Interviewer: A tryptophan sits among the arginines of one helix on this target, an IS5 family transposase from Halobacteria.

The target sequence is MASLRRLAWMCRNLAKQHVDDPDVPAAPDGADGYAQWTQIALILFRVELEKSLRETEDYLNEMPGVLAVFDLDEAPHYSSFCRWENEYRMRELRRLLRA

The starting minibinder is MSELERAVIEAVENFLLPGDKFKYVVDEEGENTVYFFMIDARGKEYFLQVILNRKTREAEVYTDVDSEGFRNFVKEKIEEVDGVKVVKLVHVVF

Predicted starting complex, target first:
């Protein structure tokens, strides 16, 4: 449980570095009221956890300390995850987790 | 505010310069109290996590702050709290 906060922090770092990198194509505009780094960080978090979209929403809502790492008061609805993962280049994002 | 919480805050504040800031959350997880600090200092973001086992009074410290002096200072401040011993002090590198 405590390690999930550190994982979330890693995902935050990777996401912020990714969106600040001028050589990487810009992420789609932040639909649904979430910053681009937040969307990417949450995608990375779900991928590393190896959980379904719905499981990830439920998991996050039970852990306010993890939500705080993402600057959130509540988890995004799982349909938002679905939209984000369809819009981003998942191969490139998954590669961030291997570094 | 607990004595440990105050000790960790003091250690973090010693790290800060004017304009730096932090925030933190505290959670209870079984026998553990978990403190997670998010530090914004000189254009960089760091974390400091302290996990206290309430039964054994043993603490684990994890941080990505790259100053050995800071990490040692955190340990010293925590161990000023009666009955608390730091059993892990980990420099996390991502």
């Amino acid at each position: 449980m405590a390690s999930l906060r550190r994982l979330a922090w890693m995902c935050r770092n990777l996401a912020k570095q990714h969106v600040d990198d001028p050589d990487v194509p810009a992420a789609p505009d932040g639909a649904d009221g979430y910053a681009q780094w937040t969307q990417i960080a949450l995608i990375l978090f779900r991928v590393e956890l190896e959980k379904s979209l719905r499981e990830t929403e439920d998991y996050l809502n039970e852990m306010p300390g993890v939500l705080a790492v993402f600057d959130l008061d509540e988890a995004p609805h799982y349909s938002s995850f679905c939209r984000w993962e369809n819009e981003y280049r998942m191969r490139e994002l998954r590669r961030l987790l291997r570094a | 505010m607990s004595e440990l919480e105050r000790a960790v805050i003091e250690a973090v504040e010693n790290f800060l310069l004017p304009g730096d800031k932090f925030k933190y959350v505290v959670d209870e997880e079984g026998e553990n109290t978990v403190y997670f600090f998010m530090i914004d200092a000189r254009g960089k973001e760091y974390f400091l996590q302290v996990i206290l086992n309430r039964k054994t009074r043993e603490a684990e410290v994890y941080t990505d702050v790259d100053s050995e002096g800071f990490r040692n200072f955190v340990k010293e401040k925590i161990e000023e709290v009666d009955g608390v011993k730091v059993v892990k002090l980990v420099h996390v590198v991502f």

How does the binder meet that tryptophan?

Designer: Every structure and outcome here is a model prediction, and experiments might show something different. The binder lays a sheet across the target's Trp9 and the nearby Arg5 and Arg6. Each mutant is compared with the parent sequence, the best design so far.

Interviewer: What does Asp64→Glu do, in a binder loop?

Designer: Predicted binding is much weaker. Asp64 hydrogen-bonds to the target's Trp9, whereas the mutant has no reliable placement. The charge is unchanged, so the extra length may be the problem.

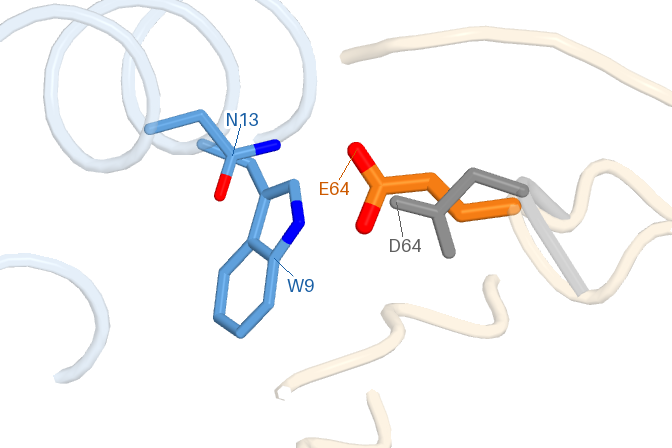
Asp64→Glu on the parent's pose near target Trp9 and Asn13, with the old side chain gray, the new one orange and target residues blue. Only one of the repeated predictions is pictured each time, with dashes for its possible hydrogen bonds; some don't hold up in repeat predictions, and the text doesn't count them.

Interviewer: And Phe36→Tyr with Tyr62→Phe, both in the sheet?

Designer: The pair is predicted to destabilize the complex greatly. Phe36 rests against the target's Arg5, Trp9 and Val69, and Tyr62 against Arg6. With one hydroxyl added and another removed, no dependable pose emerges, and either swap could be responsible.

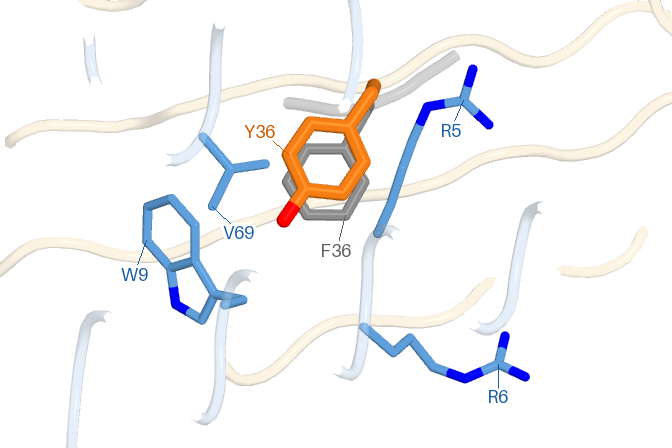
Phe36→Tyr with target Arg5, Arg6, Trp9 and Val69.

Interviewer: Suppose Phe36→Tyr comes with Val25→Ala, on the first strand?

Designer: The modelled interaction gets weaker. The binder sits differently, with Tyr36 against the target's Met10 and Glu48. Val25 grazes the target's Gly65 and Ala68, while Ala25 just brushes Glu48. A hydroxyl may suit the original site poorly, but neither mutant isolates it.

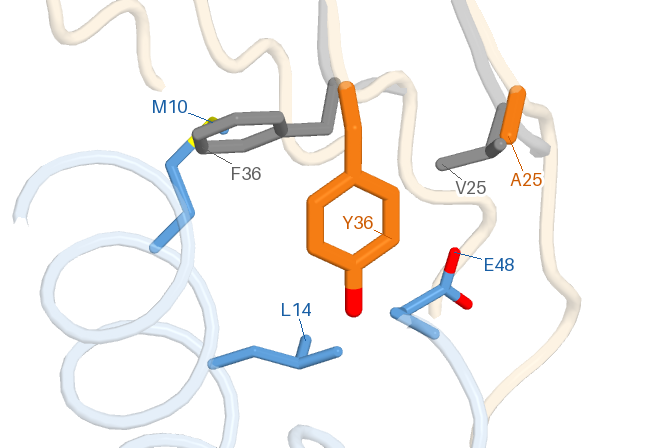
Phe36→Tyr and Val25→Ala, with the old binder laid onto the new pose, near target Met10, Leu14 and Glu48.

Interviewer: What about Met38→Ile, on the second strand?

Designer: It is expected to reduce affinity sharply. Met38 lies against the target's Trp9 and Ala68, and the mutant finds no convincing pose. Isoleucine is also hydrophobic, but its shorter, branched shape probably cannot fill the same space.

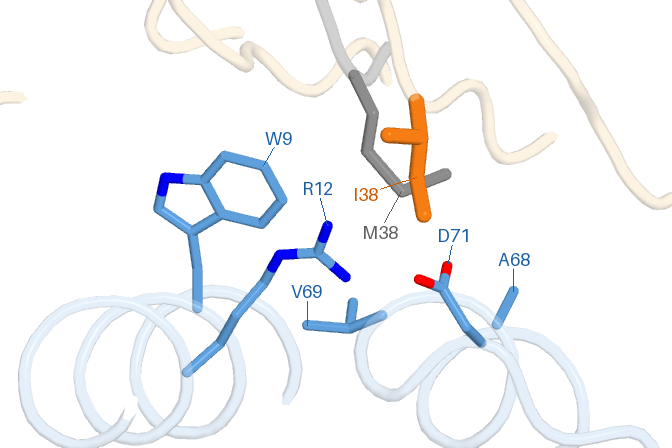
Met38→Ile with target Trp9, Arg12, Ala68, Val69 and Asp71.

Interviewer: And Phe47→His, on the third strand?

Designer: That is predicted to be very harmful. Phe47 presses against the target's Arg6 and Trp9, while the histidine mutant cannot be placed with confidence. A smaller, more polar ring is presumably a poorer partner for them.

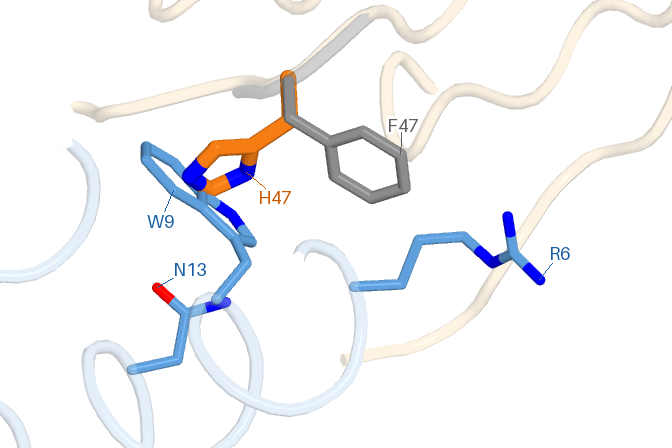
Phe47→His on the parent's pose, with target Arg6, Trp9 and Asn13.

Interviewer: How does Tyr62→Glu fare alongside Phe94→Met, at the binder's C-terminus?

Designer: Predicted binding is weaker. Glu62 replaces packing against the target's Arg6 with a salt bridge, and Met94 keeps Trp9 but loses Met10. The binder's Met38 gains the target's Val69, but its Val34 leaves Ala2, and its Gln49 loses hydrogen bonds to Ala2 and Arg6. The new bridge apparently does not cover the losses, though the two swaps cannot be separated.

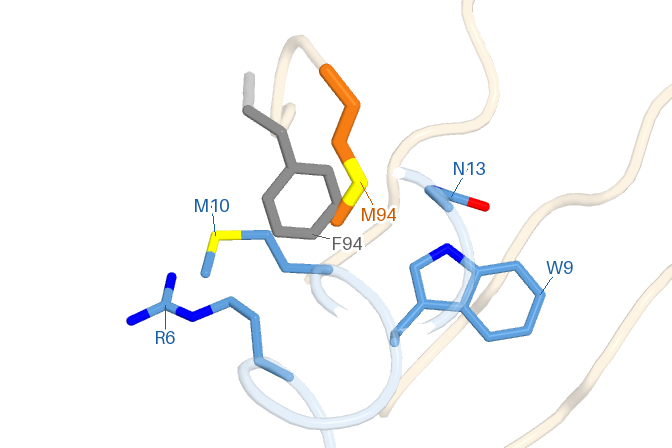
Phe94→Met with target Arg6, Trp9, Met10 and Asn13.

Interviewer: What happens with Phe47→Asn?

Designer: The modelled interaction gets far weaker. The ring that covers the target's Arg6 and Trp9 is gone, and no trustworthy pose remains. As with histidine, lost nonpolar surface is a likely cause.

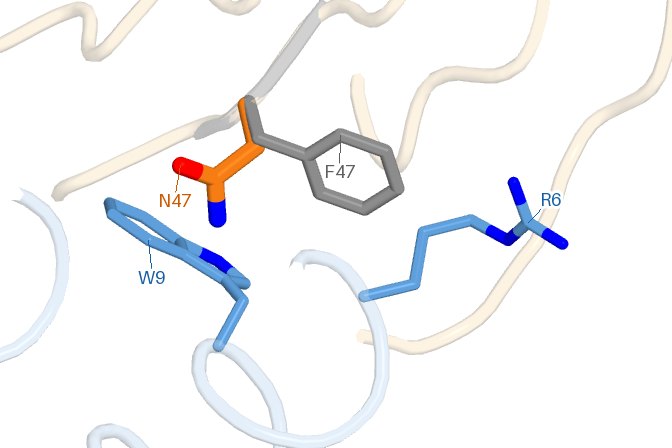
Phe47→Asn on the parent's pose, with target Arg6 and Trp9.

Interviewer: And Gln49→Glu, along the same strand?

Designer: Predicted binding is stronger, and this mutant becomes the parent sequence. Gln49 touches the target's Arg6 and hydrogen-bonds to it and to the Ala2 backbone. Glu49 instead forms salt bridges with both Arg5 and Arg6 and hydrogen-bonds to Ser3. A negative charge on a side chain of similar size seems well suited to these arginines.

Elsewhere, the binder's Val25 and Asp27 engage the target's Gly65, and Met38 reaches Val69. The binder's Asp27 stops packing against Arg5, and its Glu29 lets go of Met1 and Ala2.

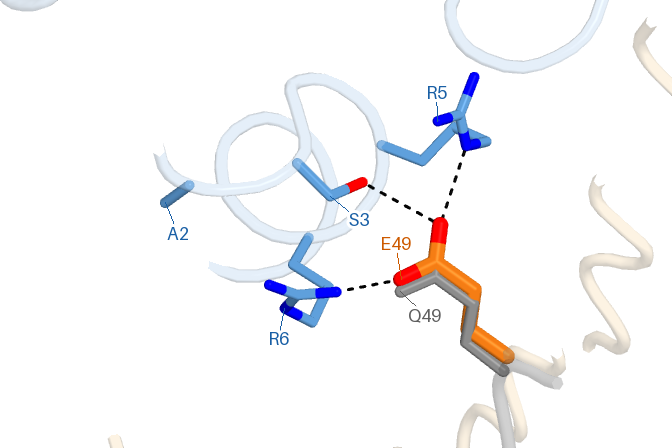
Gln49→Glu with target Ala2, Ser3, Arg5 and Arg6.

Interviewer: What of Asp27→Glu on the first strand, with Gly69→Asp in the binder's second helix?

Designer: Together they are expected to enhance affinity, so both enter the parent sequence. Glu27 keeps the salt bridge to the target's Arg5 and the hydrogen bond to the Gly65 backbone. Binder position 69 has no lasting target contact before or after, and the binder's Val25 stops packing against Gly65. These contacts don't explain the gain, and neither swap can take sole credit.

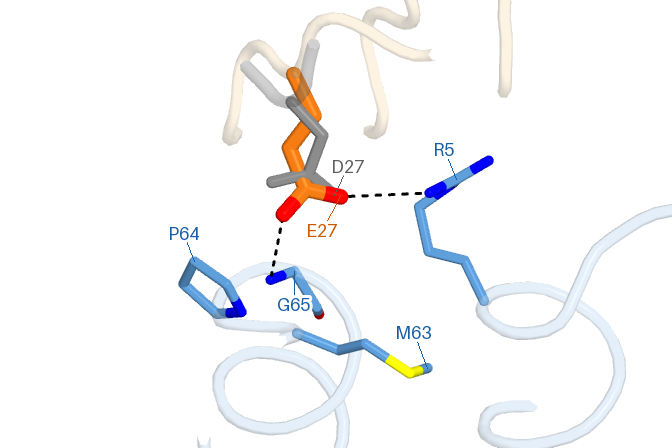
Asp27→Glu with target Arg5, Met63, Pro64 and Gly65.

Interviewer: And Glu27→Lys with Asp64→Pro?

Designer: Predicted binding is far weaker. Lys27 loses the salt bridge and hydrogen bond, merely skimming the target's Arg5 and Pro64. The binder's Pro64 only grazes Trp9 and cannot make aspartate's hydrogen bond. Its Met38 also leaves the target's Ala68.

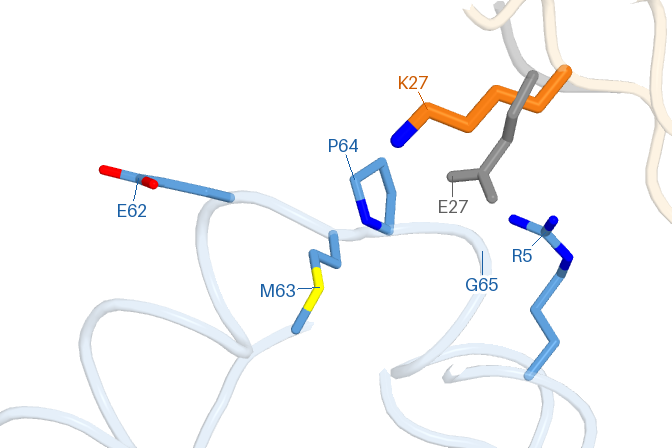
Glu27→Lys, from the double mutant, with target Arg5, Glu62, Met63, Pro64 and Gly65.

Interviewer: What does Glu27→Lys do alone?

Designer: It is predicted to destabilize the complex severely. The links to the target's Arg5 and Gly65 give way to a faint touch on its Glu62, plausibly because lysine and arginine repel. This swap suffices for a large loss, so the proline's own effect remains unknown.

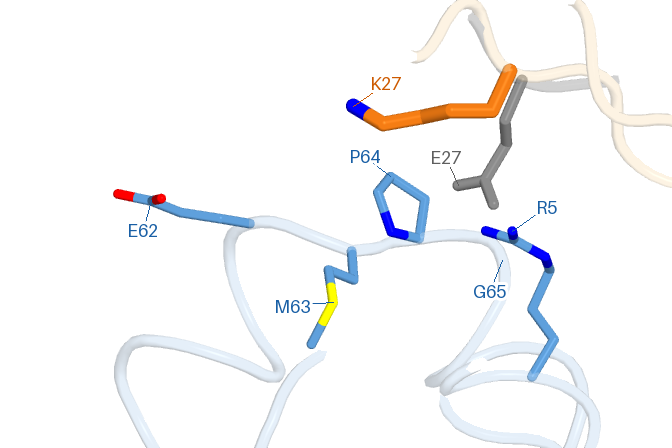
Glu27→Lys with target Arg5, Glu62, Met63, Pro64 and Gly65.

Interviewer: How about Val61→Ala on the fourth strand, with Asn72→Arg in the second helix?

Designer: Predicted binding is about the same. Neither binder position holds a steady target contact, with the old side chains or the new. The parent sequence stays as it is.

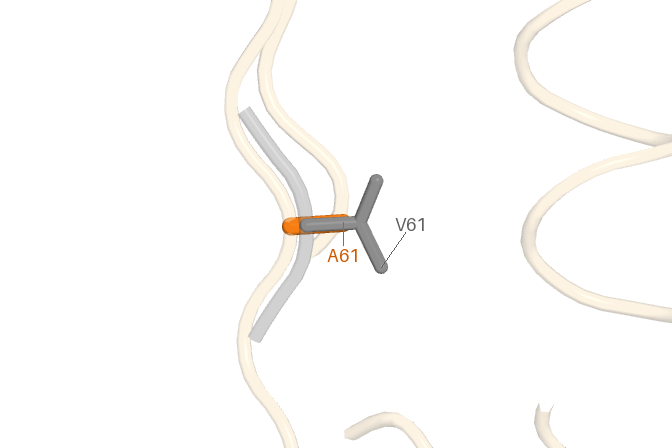
Val61→Ala, with no target residue close enough to draw.

Interviewer: And Ala11→Val with Phe73→Asp, one in each binder helix?

Designer: The modelled interaction hardly changes, and neither is kept. Both lie off the interface before and after. Trading an aromatic ring for a charge could still affect folding, which this result does not settle.

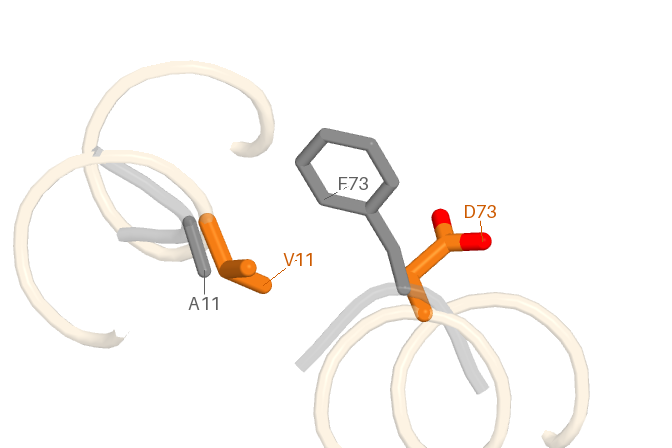
Ala11→Val and Phe73→Asp, with no target residue close enough to draw.

Interviewer: What about Glu31→Gly, in a binder loop?

Designer: It is predicted to be harmless, though it is not carried forward. Neither residue engages the target consistently, so an acid seems to matter only where it has a partner.

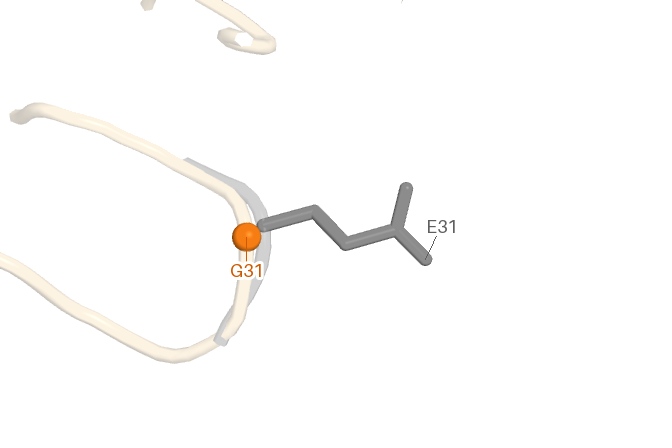
Glu31→Gly, with no target residue close enough to draw.

Interviewer: And Lys77→Arg, in the second helix?

Designer: Expected affinity is essentially unchanged, and lysine stays. The swap preserves the charge at a position with no persistent target contact.

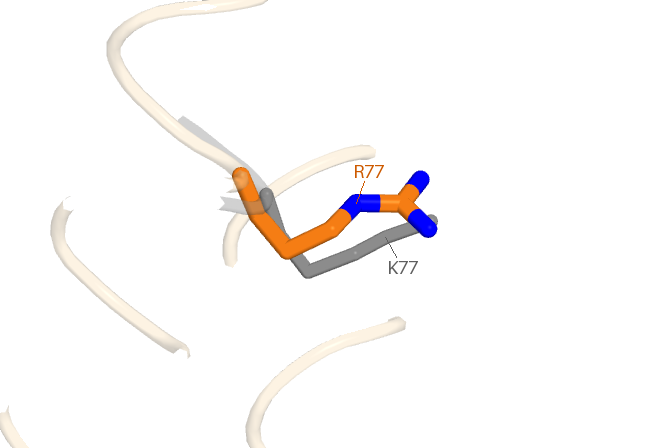
Lys77→Arg, with no target residue close enough to draw.

Interviewer: What does Phe47→Glu do?

Designer: It is expected to reduce affinity greatly. Glu47 still lies against the target's Arg6 and Trp9, and the binder's Glu49 adds packing against Arg6, so the contacts alone don't explain it. Glu47 forms no salt bridge, however, and all three polar replacements suggest a need for a large nonpolar face here.

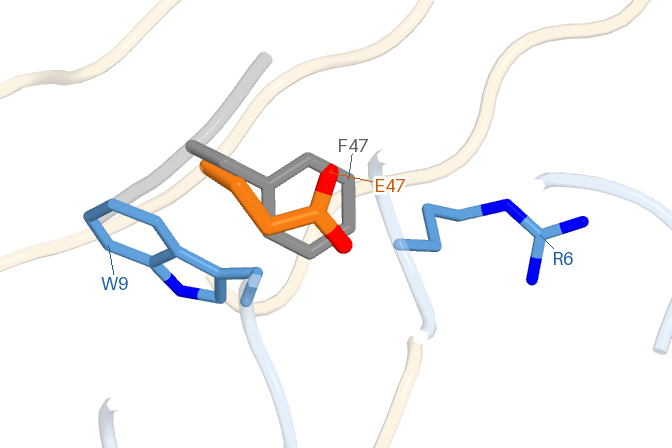
Phe47→Glu with target Arg6 and Trp9.

Interviewer: And Phe94→Leu?

Designer: Predicted binding stays about level, and phenylalanine is retained. Leu94 keeps the target's Met10 but gives up Trp9, suggesting that this particular tryptophan contact is dispensable.

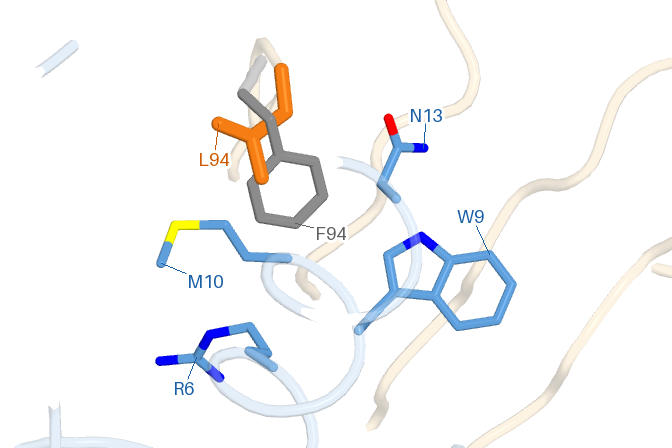
Phe94→Leu with target Arg6, Trp9, Met10 and Asn13.

Interviewer: What about Ala11→Val with His91→Leu, on the fifth strand?

Designer: The pair is predicted to be harmless, without displacing the parent sequence. Neither position steadily touches the target. The binder's Val25 regains the target's Gly65 and its Phe36 picks up Arg6, to no evident benefit.

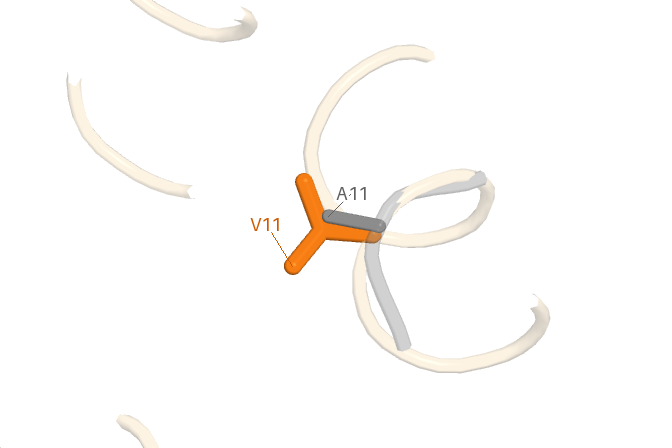
Ala11→Val, with no target residue close enough to draw.

Interviewer: Which design is best overall?

Designer: The one carrying Gln49→Glu, Asp27→Glu and Gly69→Asp. Its predicted binding is far stronger than the starting design's, and its interface is modelled with confidence.

Its sequence is MSELERAVIEAVENFLLPGDKFKYVVEEEGENTVYFFMIDARGKEYFLEVILNRKTREAEVYTDVDSEDFRNFVKEKIEEVDGVKVVKLVHVVF

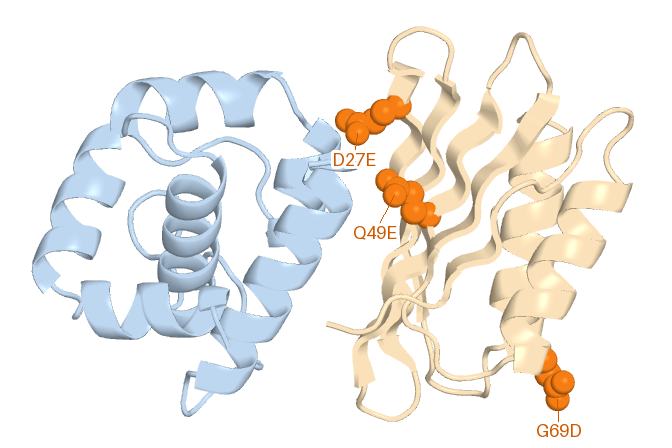
The final complex, with the target pale blue, the binder pale orange and side chains that differ from the start as orange spheres.

Interviewer: So what does this target want from a binder?

Designer: The predictions favor a nonpolar center bordered by acids. The binder's Phe36, Met38 and Phe47 cover the target's Trp9, with the short Asp64 hydrogen-bonding to it. Binder Tyr62 rests against Arg6, and position 94 accepts phenylalanine or leucine against Met10.

Around them, the binder's Glu27, Glu29 and Glu49 pair with the target's Arg5, and Glu49 also with Arg6. Binder Glu45 pairs with Arg12 and Lys16, and binder Lys23 with Asp71, though no swap tests those pairs.

The predictions argue against a polar residue at binder position 47, lysine at 27, isoleucine at 38 and glutamate at 64, and more tentatively against tyrosine at 36. They favor adding negative charge where it meets the arginines without giving up an aromatic ring.